Designing a minibinder for a Trm112p-domain protein

The target was a Trm112p-domain-containing protein from Mucorales, with this sequence: MRLITHNMLQCHVKNCNNNNFPLRFEDVQVELIEADFNPEFLANMLNKIDWDALRNTAIQLGINTLPEQVPEDAEENEEFLKVLHSVILETHIQQGQMVCPNCSHVYKIKDGIPNMLLAEHEI

The starting minibinder had this sequence: NLIEFLKELVAYLGDEVTEPAYKLSPSASLEEVKQFYKKIIKIVSKNSPEKKKRAKKILRKHFPEFLQ

Predicted starting complex, target first:
Amino acid sequence: MRLITHNMLQCHVKNCNNNNFPLRFEDVQVELIEADFNPEFLANMLNKIDWDALRNTAIQLGINTLPEQVPEDAEENEEFLKVLHSVILETHIQQGQMVCPNCSHVYKIKDGIPNMLLAEHEI
Amino acid sequence: NLIEFLKELVAYLGDEVTEPAYKLSPSASLEEVKQFYKKIIKIVSKNSPEKKKRAKKILRKHFPEFLQ
Repeated sequence: MRLITHNMLQCHVKNCNNNNFPLRFEDVQVELIEADFNPEFLANMLNKIDWDALRNTAIQLGINTLPEQVPEDAEENEEFLKVLHSVILETHIQQGQMVCPNCSHVYKIKDGIPNMLLAEHEI
Repeated sequence: NLIEFLKELVAYLGDEVTEPAYKLSPSASLEEVKQFYKKIIKIVSKNSPEKKKRAKKILRKHFPEFLQ
């Protein structure tokens, strides 16, 4: 699972409606996998990223390359866009789990795939 | 709501739908949502009939009038 996908994931347990994002990584295996660099795509998606969630999650994974705020020249800043590309599109969580900070529900990750399925009573 | 629809698609379908979901405008028209859904079905149908079923269920939940 790529970090860009994690930035969209929210706990969806019934009645878990507040403080349920981002999901917290536990016991994870991280792998860097090369992807094609697309600066136009990266520039267009910046306003849809929850930046604080991404940066704080990256720091917890040992990744300290993201600035506190998106630079004002971000869309034209190729150095920044390359850092962003590496963090969100090339950083994969292959094994481990995510935990909701509100309800403590566990979403297991196996072979790069998060199990977001819920039991009937959790829906 | 379109945002909740997109979040649920990414949650159940995973990485292969994330980039298309980010590209869709929050103010997308119903026709743009239909074209997006057709793209998602094409993407997920290659490898998983189960993901196709999940995508249909999510669309029915958020846009029930799009499906037969």

None of these binders was made or assayed, and every structure and effect on binding is a prediction.

The first design carried E19->M/A55->V and ranked lower than the starting binder. E19, in a binder loop, had formed a salt bridge with target R2 and rested against target F41, while A55 in helix 3 had no lasting contact with the target. The mutant could not be placed with confidence. Methionine cannot form a salt bridge, which is a plausible cause, although the two mutations were not separated.

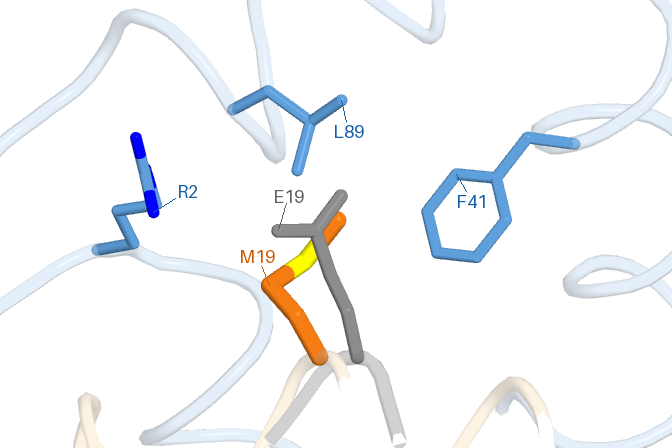
E19->M beside target R2, F41 and L89, with the old side chain in gray, the new one in orange and target residues in blue. These views use one predicted model apiece and draw its polar contacts as dashes; only those that persist from model to model count as bonds in the text.

V10->I/E19->M made the binder far less likely to bind, by the model. V10 in binder helix 1 had packed against target M8, and no reliable pose emerged for the mutant. The charge at position 19 was again missing, and the extra carbon of isoleucine may also have crowded a close fit.

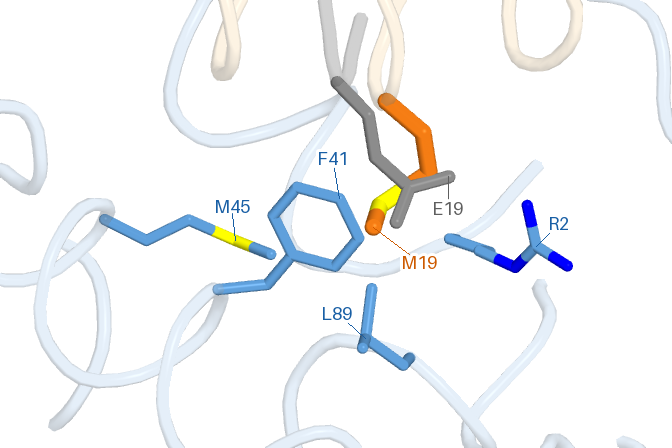
E19->M with target R2, F41, M45 and L89.

The pair L6->F/E19->N was predicted to be damaging. L6 in binder helix 1 had only grazed target M8, and the new complex was too uncertain to show whether phenylalanine reached further. Asparagine is polar but neutral, so it too may have been a poor partner for the positive charge of target R2.

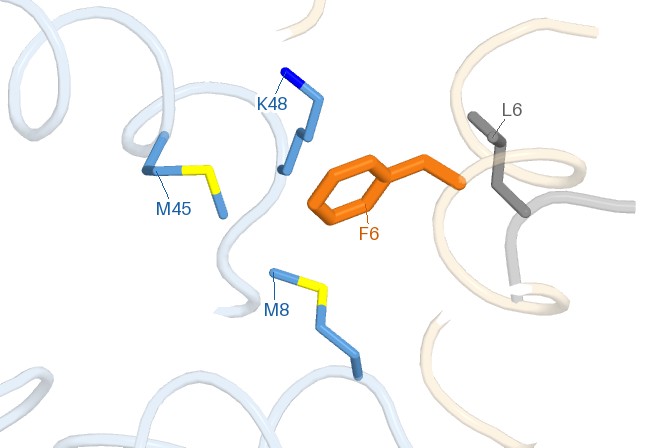
L6->F near target M8, M45 and K48.

Y12->E, made alone, was predicted to destabilize the complex. This tyrosine in binder helix 1 had lain against target H12, M116 and L117. Where the glutamate would sit remained unclear, but a charged side chain is probably a poor substitute for an aromatic ring on such a largely nonpolar patch.

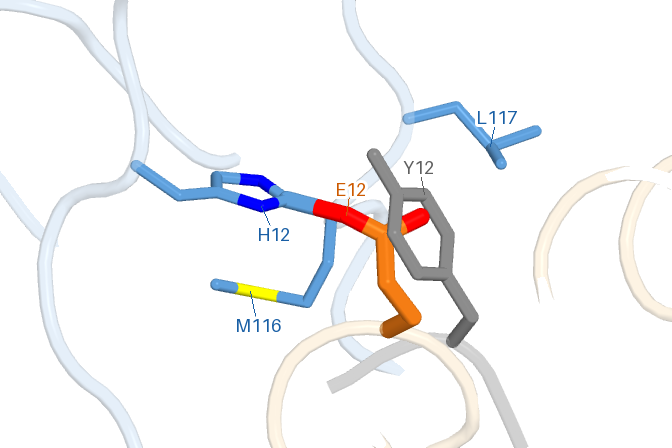
Y12->E with target H12, M116 and L117.

With A21->W, the design ranked far lower than the starting binder. The methyl group of A21, in the binder loop, had touched target M8. The mutant had no dependable pose, and a likely explanation is that a space suited to alanine could not hold a bulky indole ring.

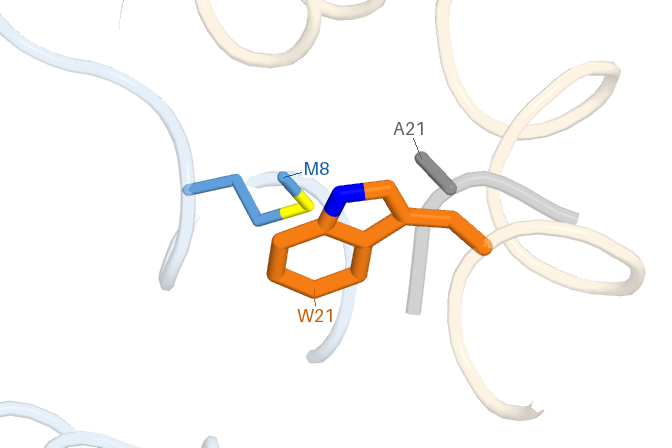
A21->W laid onto the earlier design's pose, beside target M8.

A21->L was predicted to be severely damaging. Leucine is ordinarily a good partner for a methionine such as target M8, yet no convincing complex was obtained. Together with the tryptophan result, this suggested that hydrophobic character was not enough and that the loop needed a small residue here.

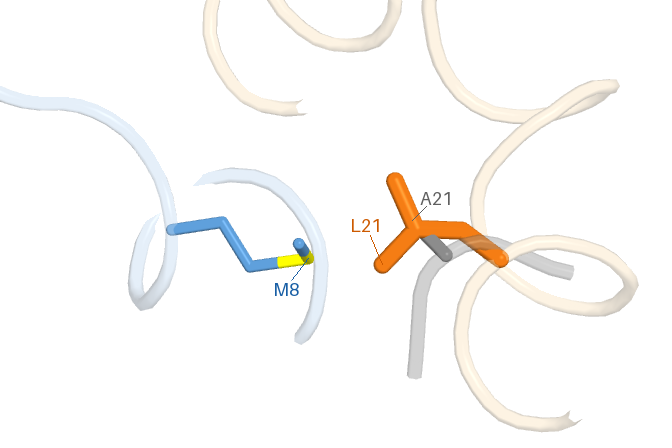
A21->L next to target M8.

The mutation Y22->M was predicted to be tolerated, ranking about level with the starting binder. In the binder loop, Y22 had packed against target I4, M8, M45 and K48 and hydrogen bonded to the backbone of target I4. Methionine lost that bond but kept the packing, along with a hydrogen bond from the binder backbone to target K48. Nonpolar contact therefore seemed to matter more than the tyrosine hydroxyl. The mutation was not adopted at this step.

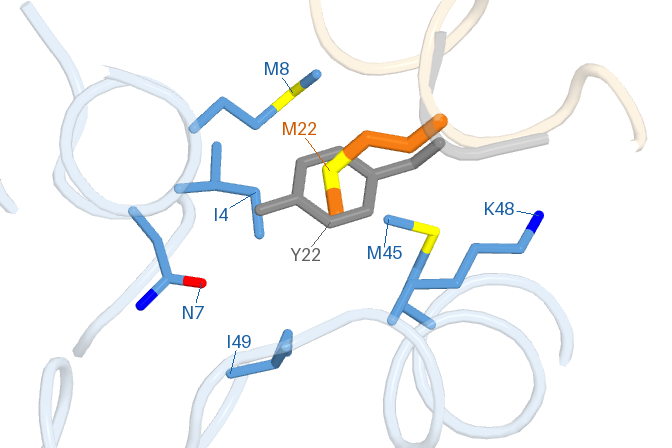
Y22->M among target I4, N7, M8, M45, K48 and I49.

A design with Y12->H/E19->P was less likely to bind, by the model, and its contacts could not be established. Histidine offers a smaller, more polar ring to target M116 and L117. Proline removes the charge that had paired with target R2 and also restricts the loop backbone. Either change could have been responsible.

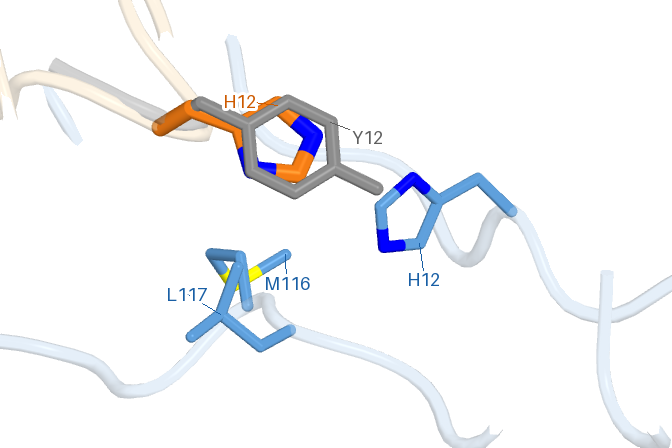
Binder mutation Y12->H with target H12, M116 and L117.

D15->L was predicted to destabilize the complex greatly. D15 in the binder loop had nestled against target M1 and R2, with hydrogen bonds to target T5 and the backbone of R2, and another from its own backbone to R2. The mutant could not be positioned reliably. A leucine side chain has a similar branched shape but cannot hydrogen bond, so it probably broke up this polar network at the target's N terminus.

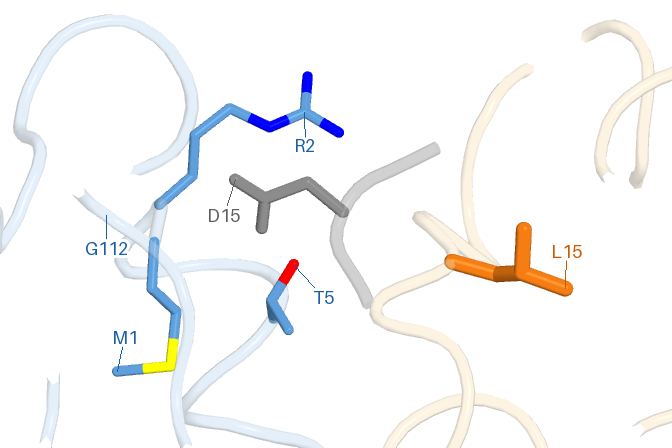
D15->L superimposed on the earlier design's pose, with target M1, R2, T5 and G112.

The loop mutations Y22->W/L24->Q ranked far lower and left the binding pose unresolved. Tryptophan may have been too large for the site around target I4, M8 and M45, which had accepted tyrosine and methionine. Binder L24 had hydrogen bonded to target K48 through its backbone, as glutamine also could, so any cost at that position was not evident from the contacts.

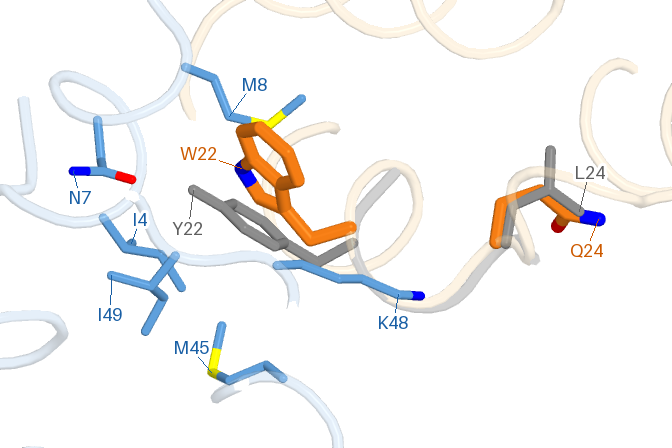
Y22->W/L24->Q laid onto the earlier design's pose, with target I4, N7, M8, M45, K48 and I49.

At the same positions, Y22->A/L24->E was predicted to be highly damaging. Alanine would leave most of the tyrosine's nonpolar site empty, and glutamate might alter the shape of the loop. With no trustworthy pose and no separate trial of either mutation, both explanations remained inferences.

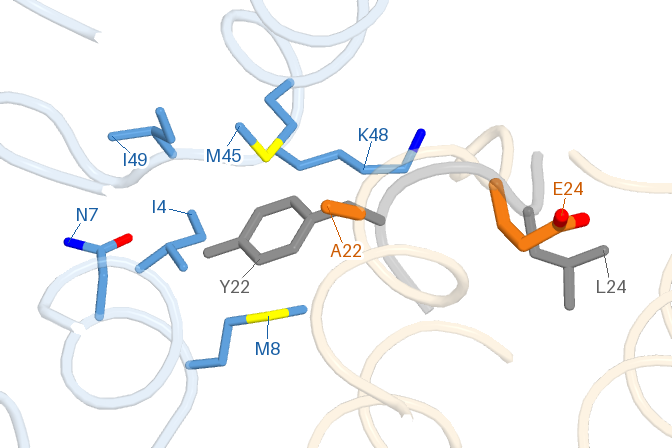
Y22->A/L24->E among target I4, N7, M8, M45, K48 and I49.

By the model, K7->Y/A21->V left the binder much less likely to bind. K7 in binder helix 1 had hydrogen bonded to target Q10, and the mutant's placement was uncertain. Crowding between valine and target M8 would agree with the other enlargements of binder A21, but losing the lysine could also have contributed.

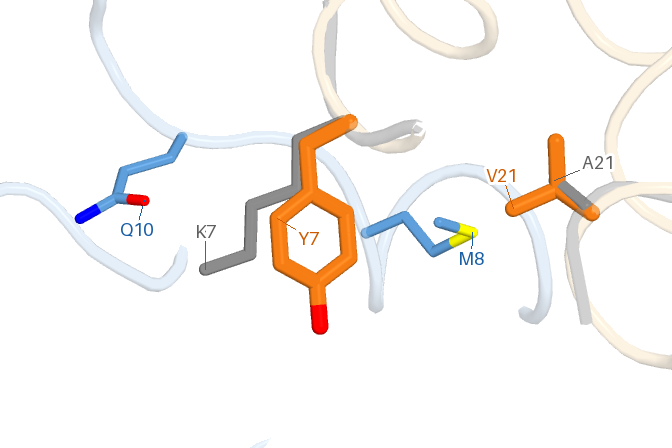
K7->Y/A21->V overlaid on the earlier design's pose, with target M8 and Q10.

For T18->H/K23->G, the prediction was a strongly destabilized complex. In the binder loop, T18 had packed against target I4 and T5 and hydrogen bonded to T5, while K23 had leaned on target F41. No clear arrangement replaced these contacts. Histidine may not have fitted the threonine's place, and glycine both removes a side chain and makes a loop more flexible.

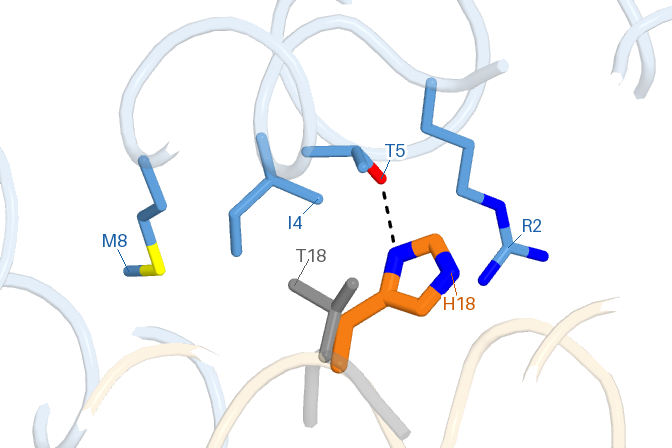
T18->H with target R2, I4, T5 and M8.

E19->D was predicted to be advantageous, and this design replaced the starting binder as the best design so far. Aspartate kept the salt bridge to target R2 and the contact with target F41, and binder D15 now formed its own salt bridge with R2. Shortening the side chain by one carbon apparently let both acids engage the arginine. This also fitted the lower rank of each earlier design that had removed the charge at position 19, although all of those carried a second mutation.

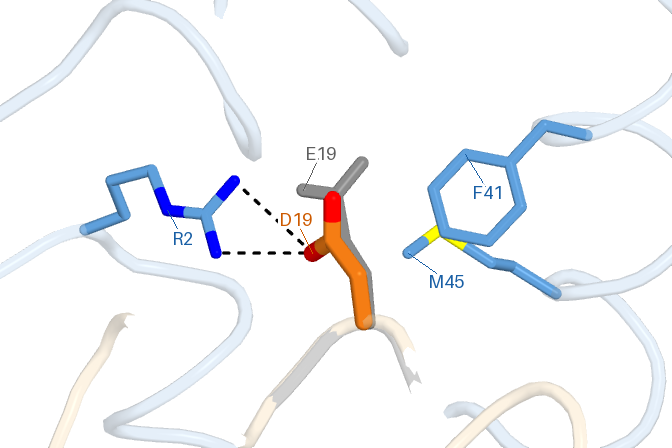
E19->D beside target R2, F41 and M45.

Added to the D19 binder, Y12->N/K23->R ranked far lower than the best design so far. Binder Y12 had been packing against target H12 and L117, whereas asparagine only brushed target H12 and M116. Arginine preserved the lysine's contact with target F41. Elsewhere, binder Y22 gained contact with F41, and binder A21 parted from target M8. Loss of the aromatic ring was the likelier cause, given the result of Y12->E, but a cost from the arginine could not be excluded.

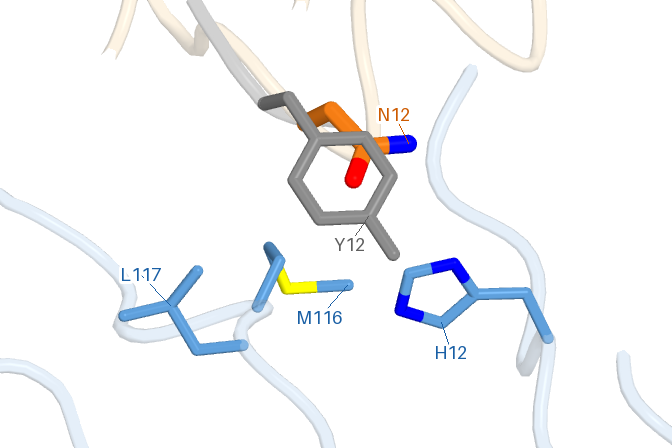
Y12->N with target H12, M116 and L117.

K7->Q was predicted to be very damaging to the D19 binder, and it gave no credible pose. Glutamine can hydrogen bond, so the lysine's bond to target Q10 did not fully explain so large an effect. The length or positive charge of lysine may have mattered.

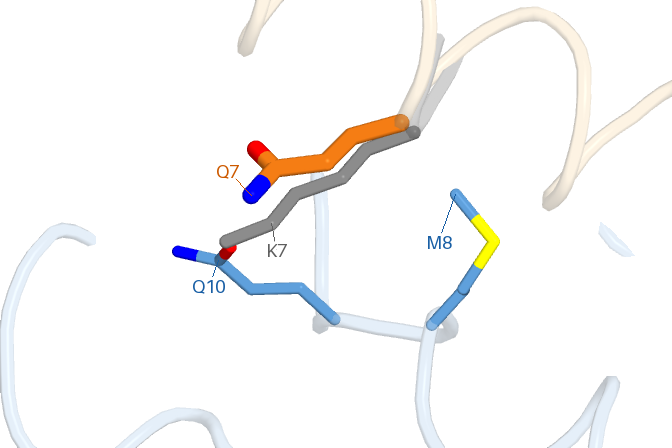
K7->Q laid onto the earlier design's pose, near target M8 and Q10.

Y22->M/K23->M made the D19 binder more likely to bind, by the model, and both mutations were carried forward. The binder shifted on the target. Its M22 had no persistent contact, giving up the site that tyrosine had filled, while its M23 lay against target E40, F41 and N44, where lysine had touched only F41. Binder helix 1 gained packing, with I3 against target K48, K7 against target M8 and V10 against target T5. In exchange, binder T18, D19 and A21 lost their packing against target I4, F41 and M8, respectively.

A flexible, uncharged methionine suits an aromatic neighbor such as target F41, and Y22->M alone had made little difference to the starting binder. However, K23->M was never tried alone, so the improvement could be assigned only to the pair, perhaps acting through the new pose.

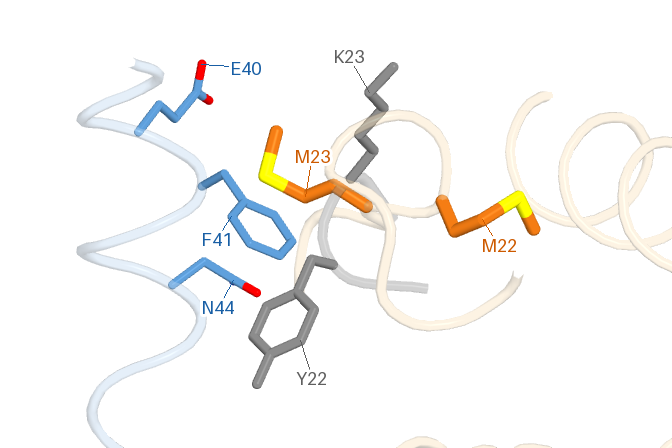
Y22->M/K23->M with the old binder laid onto the new pose, beside target E40, F41 and N44.

The next design added S27->N/Y37->F and ranked higher, becoming the best design so far. Neither binder position, 27 in the loop or 37 in helix 2, made sustained contact with the target before or after mutation, so the contacts did not explain the gain. An effect on the binder's own fold or loop shape was possible.

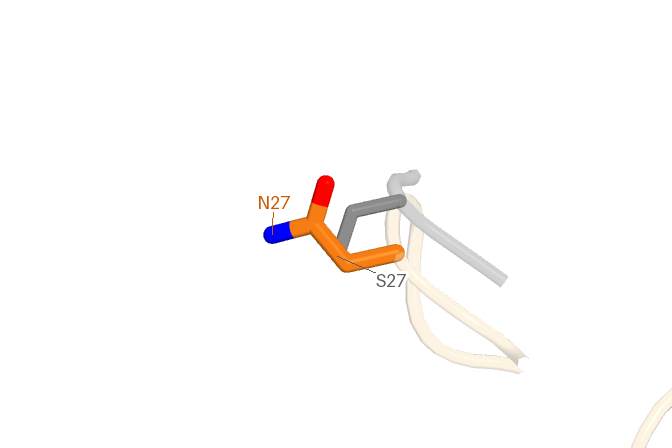
S27->N, with no target residue close enough to be drawn.

On that background, T18->Q was predicted to destabilize the complex severely. Binder T18 had still packed against and hydrogen bonded to target T5 after the shift, and the mutant's pose was left in doubt. Glutamine, like the histidine tried earlier, is polar but larger than threonine, which suggested that this site needed a hydrogen bonding group held close to the backbone.

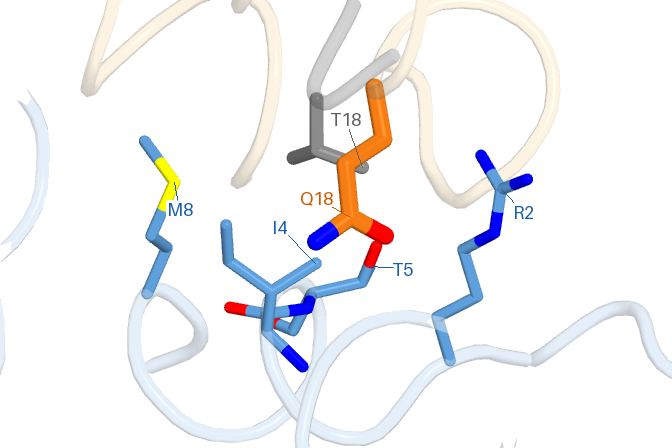
T18->Q overlaid on the earlier design's pose, with target R2, I4, T5 and M8.

The best design overall carried E19->D/Y22->M/K23->M/S27->N/Y37->F. It ranked far higher than the starting binder, and its interface was predicted with confidence.

Its sequence was: NLIEFLKELVAYLGDEVTDPAMMLSPNASLEEVKQFFKKIIKIVSKNSPEKKKRAKKILRKHFPEFLQ

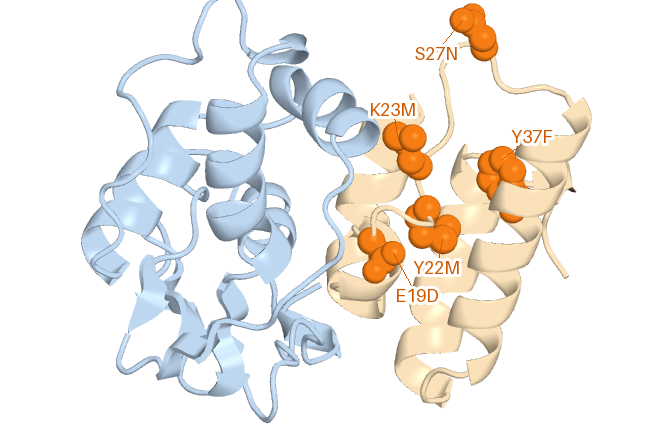
The whole final complex, with the target in pale blue, the binder in pale orange and the side chains that differ from the start as orange spheres.

Against this target, the predictions favored a binder with short polar side chains facing the target's N terminus. Binder D15 packed against target M1 and R2 and hydrogen bonded to the R2 backbone and to T5, binder T18 also bonded to target T5, and binder D19 paired with target R2. Aspartate was preferred to glutamate at position 19.

Around this polar center, the predictions favored largely nonpolar packing. In binder helix 1, V10 met target T5, M8 and L9, A11 met target M116, and the aromatic Y12 met target H12 and L117, while I3 and the long K7 side chain lay against target K48 and M8, respectively. In the binder loop, P20 touched target F41 and L89, and M23 covered target E40, F41 and N44. E50 and K51 of binder helix 3 also reached target L117, although E50 sat near the like charge of target E120. Tyrosine at binder position 22 proved replaceable by methionine despite its broad initial contacts.

The predictions disfavored a hydrophobic replacement for binder D15, larger residues at T18, polar substitutes for the Y12 ring, replacement of K7 and, at least in the starting pose, added bulk at A21. Designs that removed the negative charge at position 19, or put tryptophan or alanine at position 22 while replacing L24, also ranked lower, though that evidence came only from paired mutations.